Student: The target is the pyrophosphatase PpaX, or possibly one domain of it.
Its sequence is: MRYRLMIFDWDGTLMDSLERIVACMQAASRDVGWGELSEEAVRDIIGLGLPEAIAKLCPGIGPDQAEALRQRYAYHFVEGDVTPMPFYPGVAEGLSRLRADDTSRLAVATGKSRRGLDRIFRESDCGHWFHASRTADETLSKPHPRMLEELLDELGVPVEEAVMIGDTEYDLEMARALGMDRVAVTYGVHAPERLALSRPAFTAHGFPELVDWLHA
The starting minibinder is: MPSPKAEFLAFFRSLSPEEQRAFLALLRERNPSPILDPIYEENADQSLEMLAYAYFWNYLGGSPGDDFGDDDDEAAEAARERLEALRRRFERRR

The predicted pose of the binder on its target:
């Protein structure tokens, strides 16, 4: 095992949620009269905390309209949209392989809220894969490195024995701020060319490839 | 009963423009954001109200897809306590 602690982003890294996020944000924008949001614009902000995401996505939006946008997004995500959010191919098997090594620690660092992550843990019966997690509402948002600092402290792992695995520059730059190794996955949100700018230790094109590399 | 975010906006709107800038600086100290900070510094296309709202919301926590807002009584109470703590801290700076 290359690292003692492996820290994963959720959306775009473990779970294929991008279509649902994009669809819900576009619907919410139409509902509140902000306008049509391109898929590219919405994808750019996936992984950020919601206040940062809306401020960046909607230049010039006022706070009343931003709150309405948030409420319509949440409605569509919870009640309106039926877009599936499966795990990416090989994730469940790969996490089971990593978890089988008793010296390994698995963690999550996500832009989701604690409520959202815990709901997924319950609904998908996957919380047992992870030893710890941090969410945007518990700490400072990506790319600020606080999530990672807290996970290192909780699990008692030095930074040089940990890796952050993600699909966005926000994930990779968060790790880079601590001198932590980072791994890019190309099947998620950000393009490979963008991810390369954060100088990842490895770039995986699928989760099985990533797990094989971690096991080496 | 107004949401904690609506209470925050009412409070922020009651401040003079100079006080609004000072209060926003306090929010930034408490919860810095590598995403919001450049937007604030450029000052283009963003109102002070929206930035203060975004920093306050960030101070409360939240994320896409599972932010049920202020309808949760426990979360709303915690948010009001955080707002009051900020107001007291701001008053001490006057």
């Amino acid at each position: 095992m290359r690292y003692r602690l492996m820290i994963f982003d959720w959306d775009g890294t473990l779970m294929d949620s991008l279509e649902r996020i994009v669809a819900c944000m576009q619907a919410a924008s139409r509902d509140v009269g902000w306008g049509e949001l391109s898929e590219e614009a919405v994808r750019d902000i996936i992984g950020l905390g919601l206040p940062e995401a809306i401020a960046k996505l909607c230049p010039g939006i006022g706070p009343d309209q931003a709150e309405a946008l948030r409420q319509r997004y949440a409605y569509h995500f919870v009640e309106g949209d039926v877009t599936p959010m499966p795990f990416y191919p090989g994730v469940a098997e790969g996490l089971s392989r990593l978890r089988a090594d008793d010296t390994s620690r698995l963690a999550v660092a996500t832009g989701k809220s604690r409520r959202g992550l815990d709901r997924i843990f319950r609904e998908s019966d996957c919380g047992h894969w992870f030893h710890a997690s941090r969410t945007a509402d518990e700490t400072l948002s990506k790319p600020h490195p606080r999530m990672l600092e807290e996970l290192l402290d909780e699990l008692g792992v030095p930074v040089e024995e940990a890796v952050m695995i993600g699909d966005t520059e926000y994930d990779l730059e968060m790790a880079r701020a601590l001198g932590m190794d980072r791994v890019a996955v190309t099947y998620g949100v950000h393009a490979p060319e963008r991810l390369a700018l954060s100088r990842p230790a490895f770039t995986a094109h699928g989760f099985p490839e990533l797990v094989d590399w971690l096991h080496a | 009963m107004p949401s904690p975010k609506a209470e925050f906006l009412a409070f922020f709107r009651s401040l003079s423009p100079e006080e609004q800038r000072a209060f926003l600086a306090l929010l930034r100290e408490r919860n810095p954001s590598p995403i919001l900070d450049p937007i604030y510094e450029e000052n283009a296309d963003q109102s002070l109200e929206m930035l203060a709202y975004a920093y306050f919301w960030n101070y409360l926590g939240g994320s896409p897809g599972d932010d049920f807002g202020d309808d949760d009584d426990e979360a709303a109470e915690a948010a009001r306590e955080r707002l009051e703590a900020l107001r007291r801290r701001f008053e001490r700076r006057r």
What is the site like?

Tutor: The target offers helical surfaces around Leu50 to Ala55 and Pro63 to Arg70, with Ser113, Arg115 and the loop from Thr139 to His144 nearby. The binder meets it mainly with its first, third and fourth helices and the loop after the fourth. No binder here has been made or tested, so structures and binding effects alike are predictions.

Student: What is the net effect of E49Y, W57F and P64R on the starting design?

Tutor: A large predicted loss. Originally, binder Glu49 lies against target Pro63, while binder Trp57 and Pro64 share target Leu50. The mutant has no reliable pose, so I can't single out a cause.

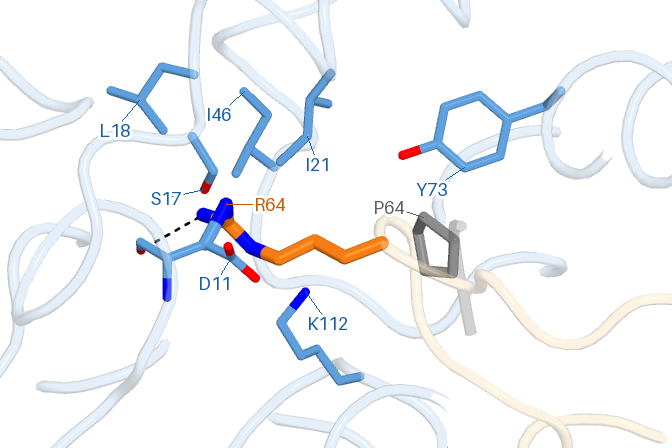
P64R near target Ile21, Ile46 and Tyr73, with the old side chain gray, the new one orange and target residues blue. Only one of the repeated predictions is pictured each time, with dashes for its possible hydrogen bonds; the text counts only contacts that most of the models share.

Student: Does Q46E sacrifice binding strength?

Tutor: No, predicted strength is about preserved. The binder's loop glutamine only grazes target Ala55 and Gly60, and glutamate finds no lasting partner. The starting design remains the running best.

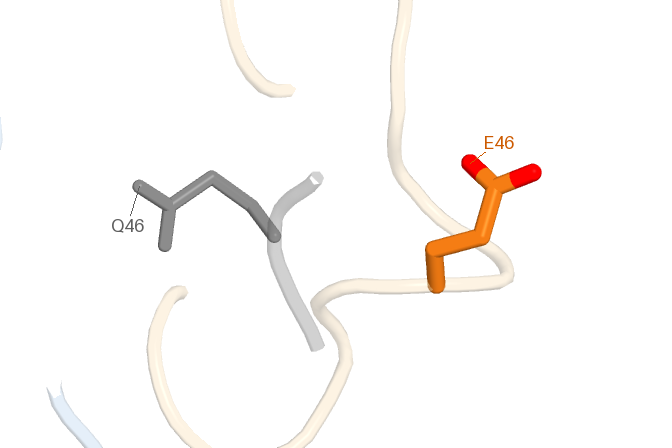
Q46E, with the old binder overlaid on the new pose and no target residue close enough to draw.

Student: Do S33K, M50N and G62Y help or hurt?

Tutor: They hurt predicted binding badly. Binder Ser33 originally hydrogen-bonds to target Glu52, and binder Met50 rests on target Ile61, Pro63 and Ala66. Polar asparagine may suit that greasy patch poorly, and tyrosine may crowd the glycine's place, but no dependable pose emerges to check.

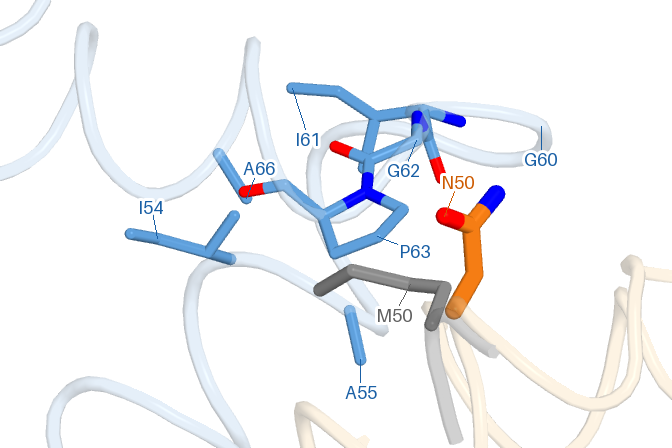
M50N overlaid on the earlier pose, near target Ile61, Pro63 and Ala66.

Student: Does the M50V, P64M, G65M mutant bind more or less tightly than the running best?

Tutor: About equally, by prediction. Binder Val50 keeps target Ile61 but loses Pro63 and Ala66. Binder Met64 reaches target Ile46 and Lys112, and binder Met65 nestles against target Leu50 and Tyr73. Gains and losses may cancel, and the mutations aren't kept.

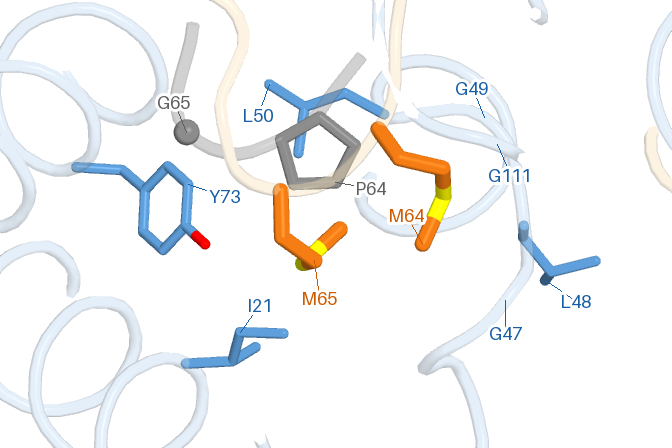
P64M and G65M near target Leu50, Tyr73 and Gly111.

Student: Should I worry about L9Q, Q20W and F68P?

Tutor: Yes, binding is predicted to worsen sharply. In the running best, binder Leu9 covers target Pro63, binder Phe68 lies on target Val78, Arg115 and Arg119, and binder Gln20 has no regular partner. Losing two hydrophobic side chains could be costly, though the mutant's placement is too uncertain to tell.

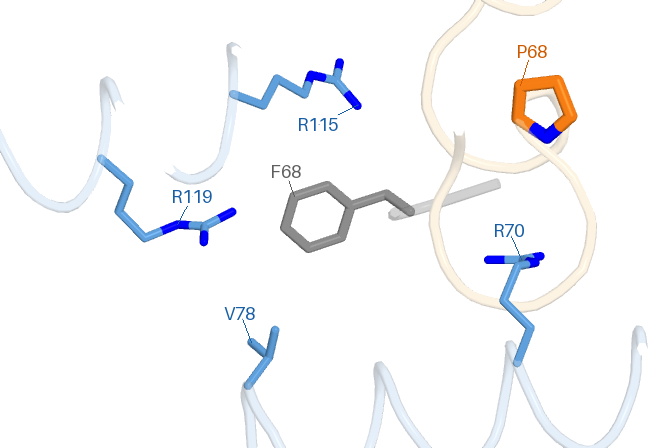
F68P overlaid on the earlier pose, near target Val78, Arg115 and Arg119.

Student: What do E49L, P64A and D72F do overall?

Tutor: They bring a large predicted loss. They replace the binder side chains touching target Pro63 and Leu50, and remove binder Asp72's salt bridge with target Arg115. Without a credible pose, the new contacts are unknown.

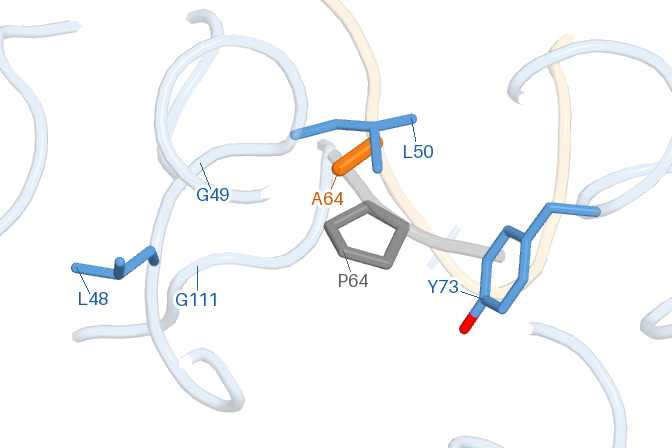
P64A overlaid on the earlier pose, near target Leu50 and Tyr73.

Student: Is strength sacrificed with I35T, D45T and S63R?

Tutor: Yes, a great deal, the predictions say. Binder Ile35 fits among target Leu48, Glu52, Pro143 and Tyr170, where smaller, polar threonine might fit poorly. Binder Ser63's hydrogen bond to the target Gly111 backbone is also at stake, while binder Asp45 has no steady contact. The mutant's pose is unresolved, and so is the blame.

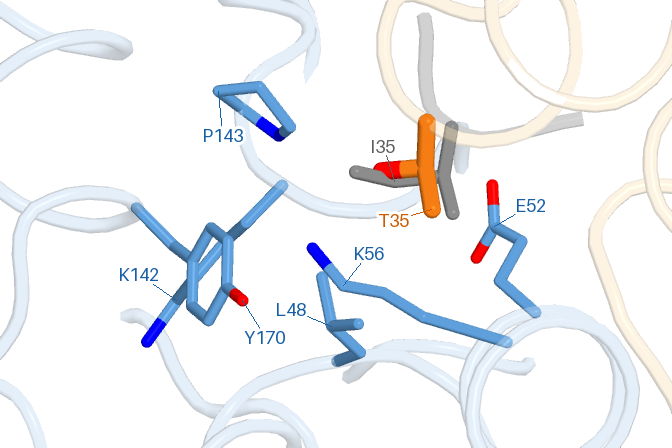
I35T near target Leu48, Glu52, Pro143 and Tyr170.

Student: Do K5P, F68M and D72Q help or hurt?

Tutor: Neither, as modelled. The binder loses the salt bridges from Lys5 to target Glu67 and from Asp72 to target Arg115, and its Met68 settles on target Ala74. Binder Asp71 now pairs with target Arg115, perhaps compensating. The running best stands.

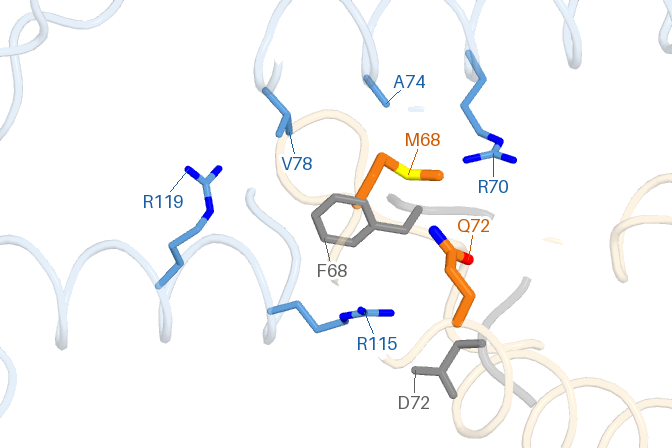
F68M and D72Q near target Ala74, Val78 and Arg115.

Student: Is the L36Y, G61L, D66E mutant a tighter or looser binder?

Tutor: Looser, by prediction. Beforehand, binder Leu36 leans on target Glu52, binder Gly61 skims target Ala136 and Asp137, and binder Asp66 hydrogen-bonds to target Ser113. Each replacement is larger, so crowding is plausible, but there is no trustworthy pose to confirm it.

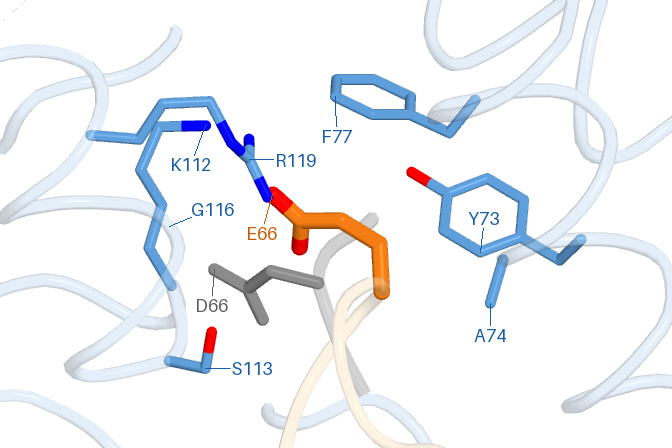
D66E near target Lys112, Ser113 and Arg119.

Student: Should Y53H, S63N and D67E concern me?

Tutor: No, they seem to leave predicted binding alone. Binder His53 keeps target Pro63 but drops the tyrosine's hydrogen bond to target Glu67, and binder Asn63 loses the bond to target Gly111. A new salt bridge from binder Glu67 to target Lys112 may offset this. None is carried forward.

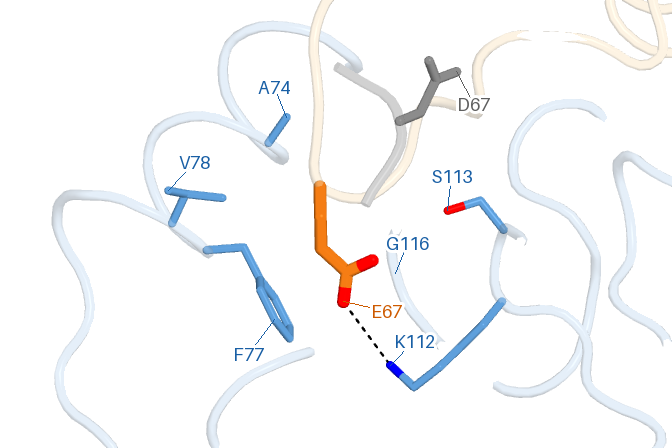
D67E near target Phe77 and Lys112, with the old binder overlaid on the new pose.

Student: What is the net effect of E49R, S63T and F68T?

Tutor: A net loss in predicted binding. Binder Arg49 still touches target Pro63. However, binder Thr63 lacks the serine's bond to target Gly111, and binder Thr68 only brushes target Arg115, giving up the phenylalanine's broad contact. Either threonine could contribute.

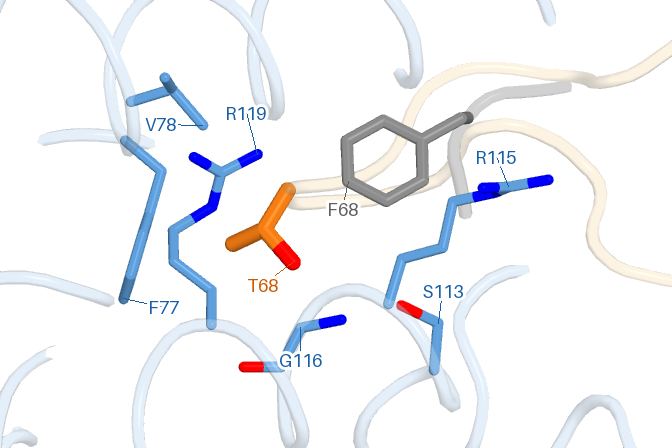
F68T near target Val78, Arg115 and Arg119, with the old binder overlaid on the new pose.

Student: Do W57F, S63D and D72F cost any strength?

Tutor: No, it is predicted to stay about level. Binder Phe57 merely grazes target Pro51, whereas tryptophan also reaches target Leu50, Ile54 and Arg70. Binder Phe72 lets go of target Arg115. Binder Asp63 meets target Lys112, and binder Lys5 pairs with target Asp64, which may compensate. The mutant isn't kept, but it shows that W57F and D72F needn't be damaging.

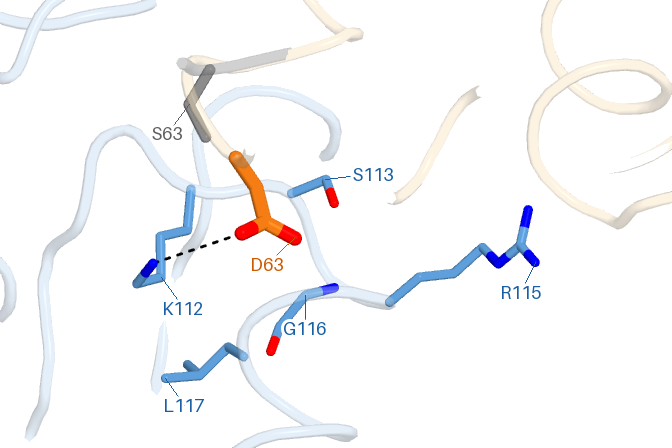
S63D near target Lys112 and Ser113, with the old binder overlaid on the new pose.

Student: Do L9Q, I39L and M50F help or hurt?

Tutor: They hurt, according to the prediction. Binder Gln9 trades packing on target Pro63 for a hydrogen bond to target Asp64, and binder Leu39 stays on target Ala55. Binder Phe50 spreads onto target Ile54 and Ala55, while binder Tyr53 leaves target Pro63. Uncovering that proline may matter, though no mutation is isolated.

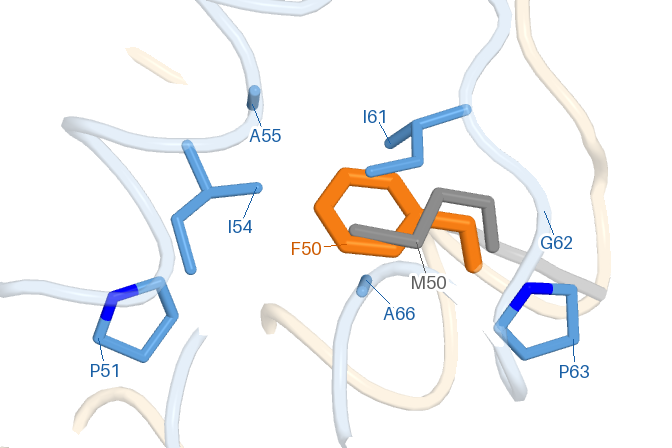
M50F near target Ile54, Ala55, Ile61 and Ala66.

Student: Does the L36V mutant bind more or less tightly?

Tutor: Less tightly, in the model. Valine in the binder's third helix still touches target Glu52, but binder Ser33 loses its hydrogen bond to that glutamate. I infer that leucine's shape supports this arrangement, since the mutant carrying larger tyrosine also fares worse.

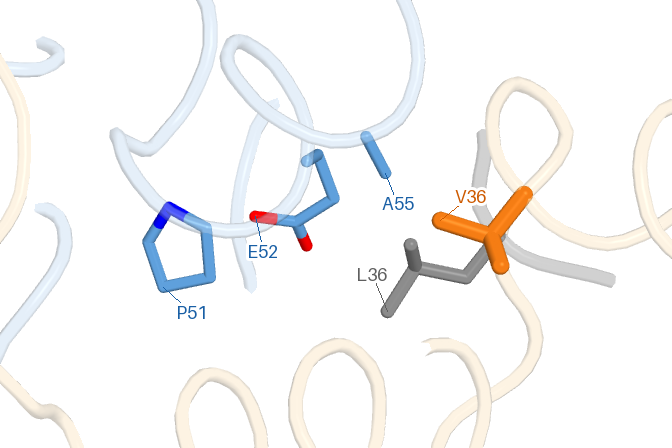
L36V near target Pro51, Glu52 and Ala55.

Student: Should I worry about N58R?

Tutor: No, it is predicted to enhance binding, and it becomes the running best. Asn58, in the binder's fourth helix, touches target Pro51 and hydrogen-bonds to target Glu52 and Ser141. Arginine instead makes a salt bridge with that glutamate, and the charge pairing probably explains the gain. Binder Ser3 also picks up a hydrogen bond to target Glu67.

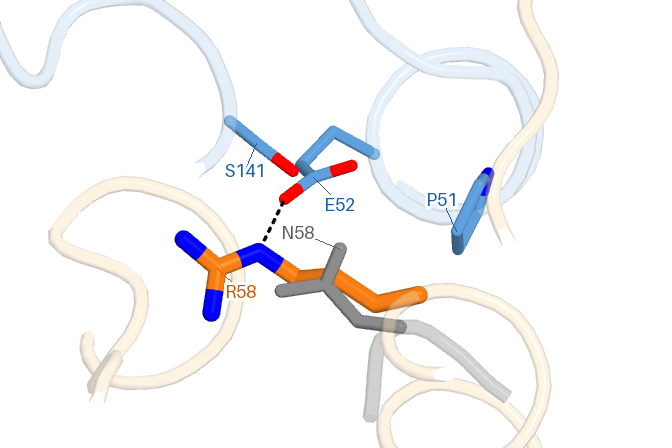
N58R near target Pro51, Glu52 and Ser141.

Student: What is the net effect of adding S63T to that running best?

Tutor: A predicted loss. The binder's serine sits against target Gly111, whereas threonine holds no steady contact, and binder Ser3 and Tyr53 each lose a hydrogen bond to target Glu67. Mutants with asparagine or aspartate here hold level without touching that glycine, so threonine's branched shape may be the trouble.

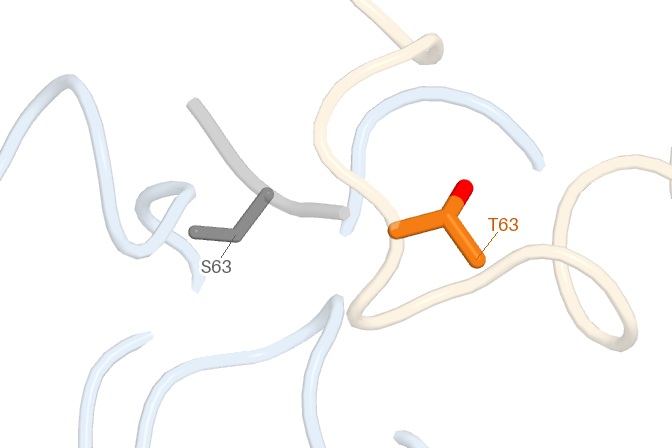
S63T, with the old binder overlaid on the new pose and no target residue close enough to draw.

Student: Does A75Y sacrifice strength?

Tutor: Yes, predicted strength falls, so it is dropped. Ala75, in the binder's fifth helix, tucks against target Arg115. Tyrosine finds no stable partner, and binder Asp66 loses its packing against target Ser113. The ring may be too bulky for so close an approach.

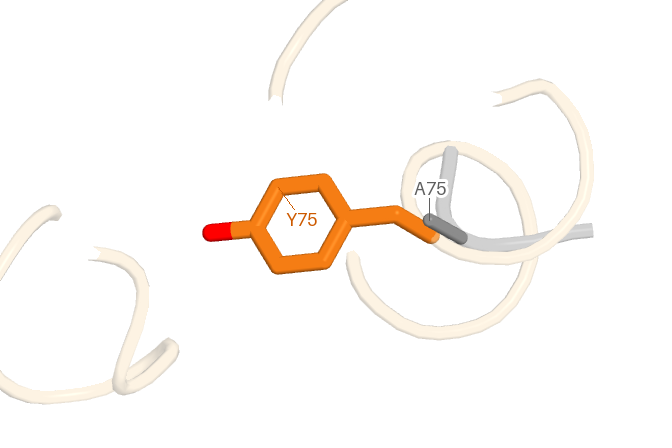
A75Y, with the old binder overlaid on the new pose and no target residue close enough to draw.

Student: Do S47N, M50F and P64F help or hurt?

Tutor: They help predicted binding, and all are kept. The pose shifts, and binder Asn47 reaches target Gly60, where serine had no steady contact. Binder Phe50 covers target Ile54, Ala55, Ile61 and Ala66, and binder Phe64 lies on target Arg70, away from the proline's patch around target Leu50. Binder Arg58 gains a hydrogen bond to the target Ala136 backbone. Since M50F also appears in a mutant that fares worse, credit belongs to the combination.

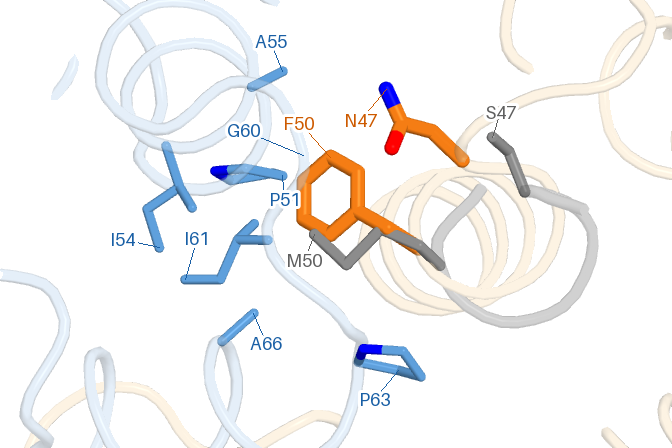
M50F and S47N near target Ile54, Ala55, Gly60 and Ile61.

Student: Which design is best overall?

Tutor: That one, carrying S47N, M50F, N58R and P64F. Its modelled interface is confident, and it is predicted to bind far better than the start.
Its sequence is: MPSPKAEFLAFFRSLSPEEQRAFLALLRERNPSPILDPIYEENADQNLEFLAYAYFWRYLGGSFGDDFGDDDDEAAEAARERLEALRRRFERRR

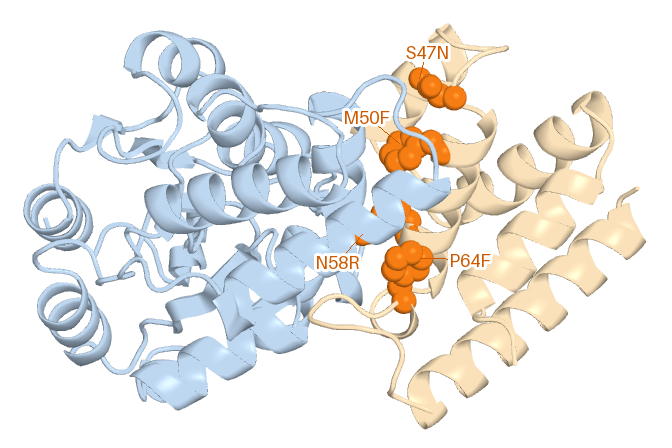
The final complex, with the target pale blue, the binder pale orange and the changed side chains as orange spheres.

Student: So what does this target want from a binder?

Tutor: The predictions favor arginine at binder position 58, facing target Glu52, with binder Ser33 and Leu36 around the same glutamate and Ile35 beside target Pro143. They favor hydrophobic cover from target Leu50 to Ala66, supplied by binder Leu9, Phe50, Tyr53 and Trp57, though smaller rings at the last two are tolerated in combination. Binder Asn47 and Phe64 are favored together with Phe50. Around the edges, binder Lys5, Arg13 and Asp66 pair with opposite charges on target Glu67, Asp64 and Arg115.

In the binder, they disfavor valine at 36, threonine at 63 and tyrosine at 75. Polar replacements at 9 and 35 also look risky, although that evidence comes only from combined mutations.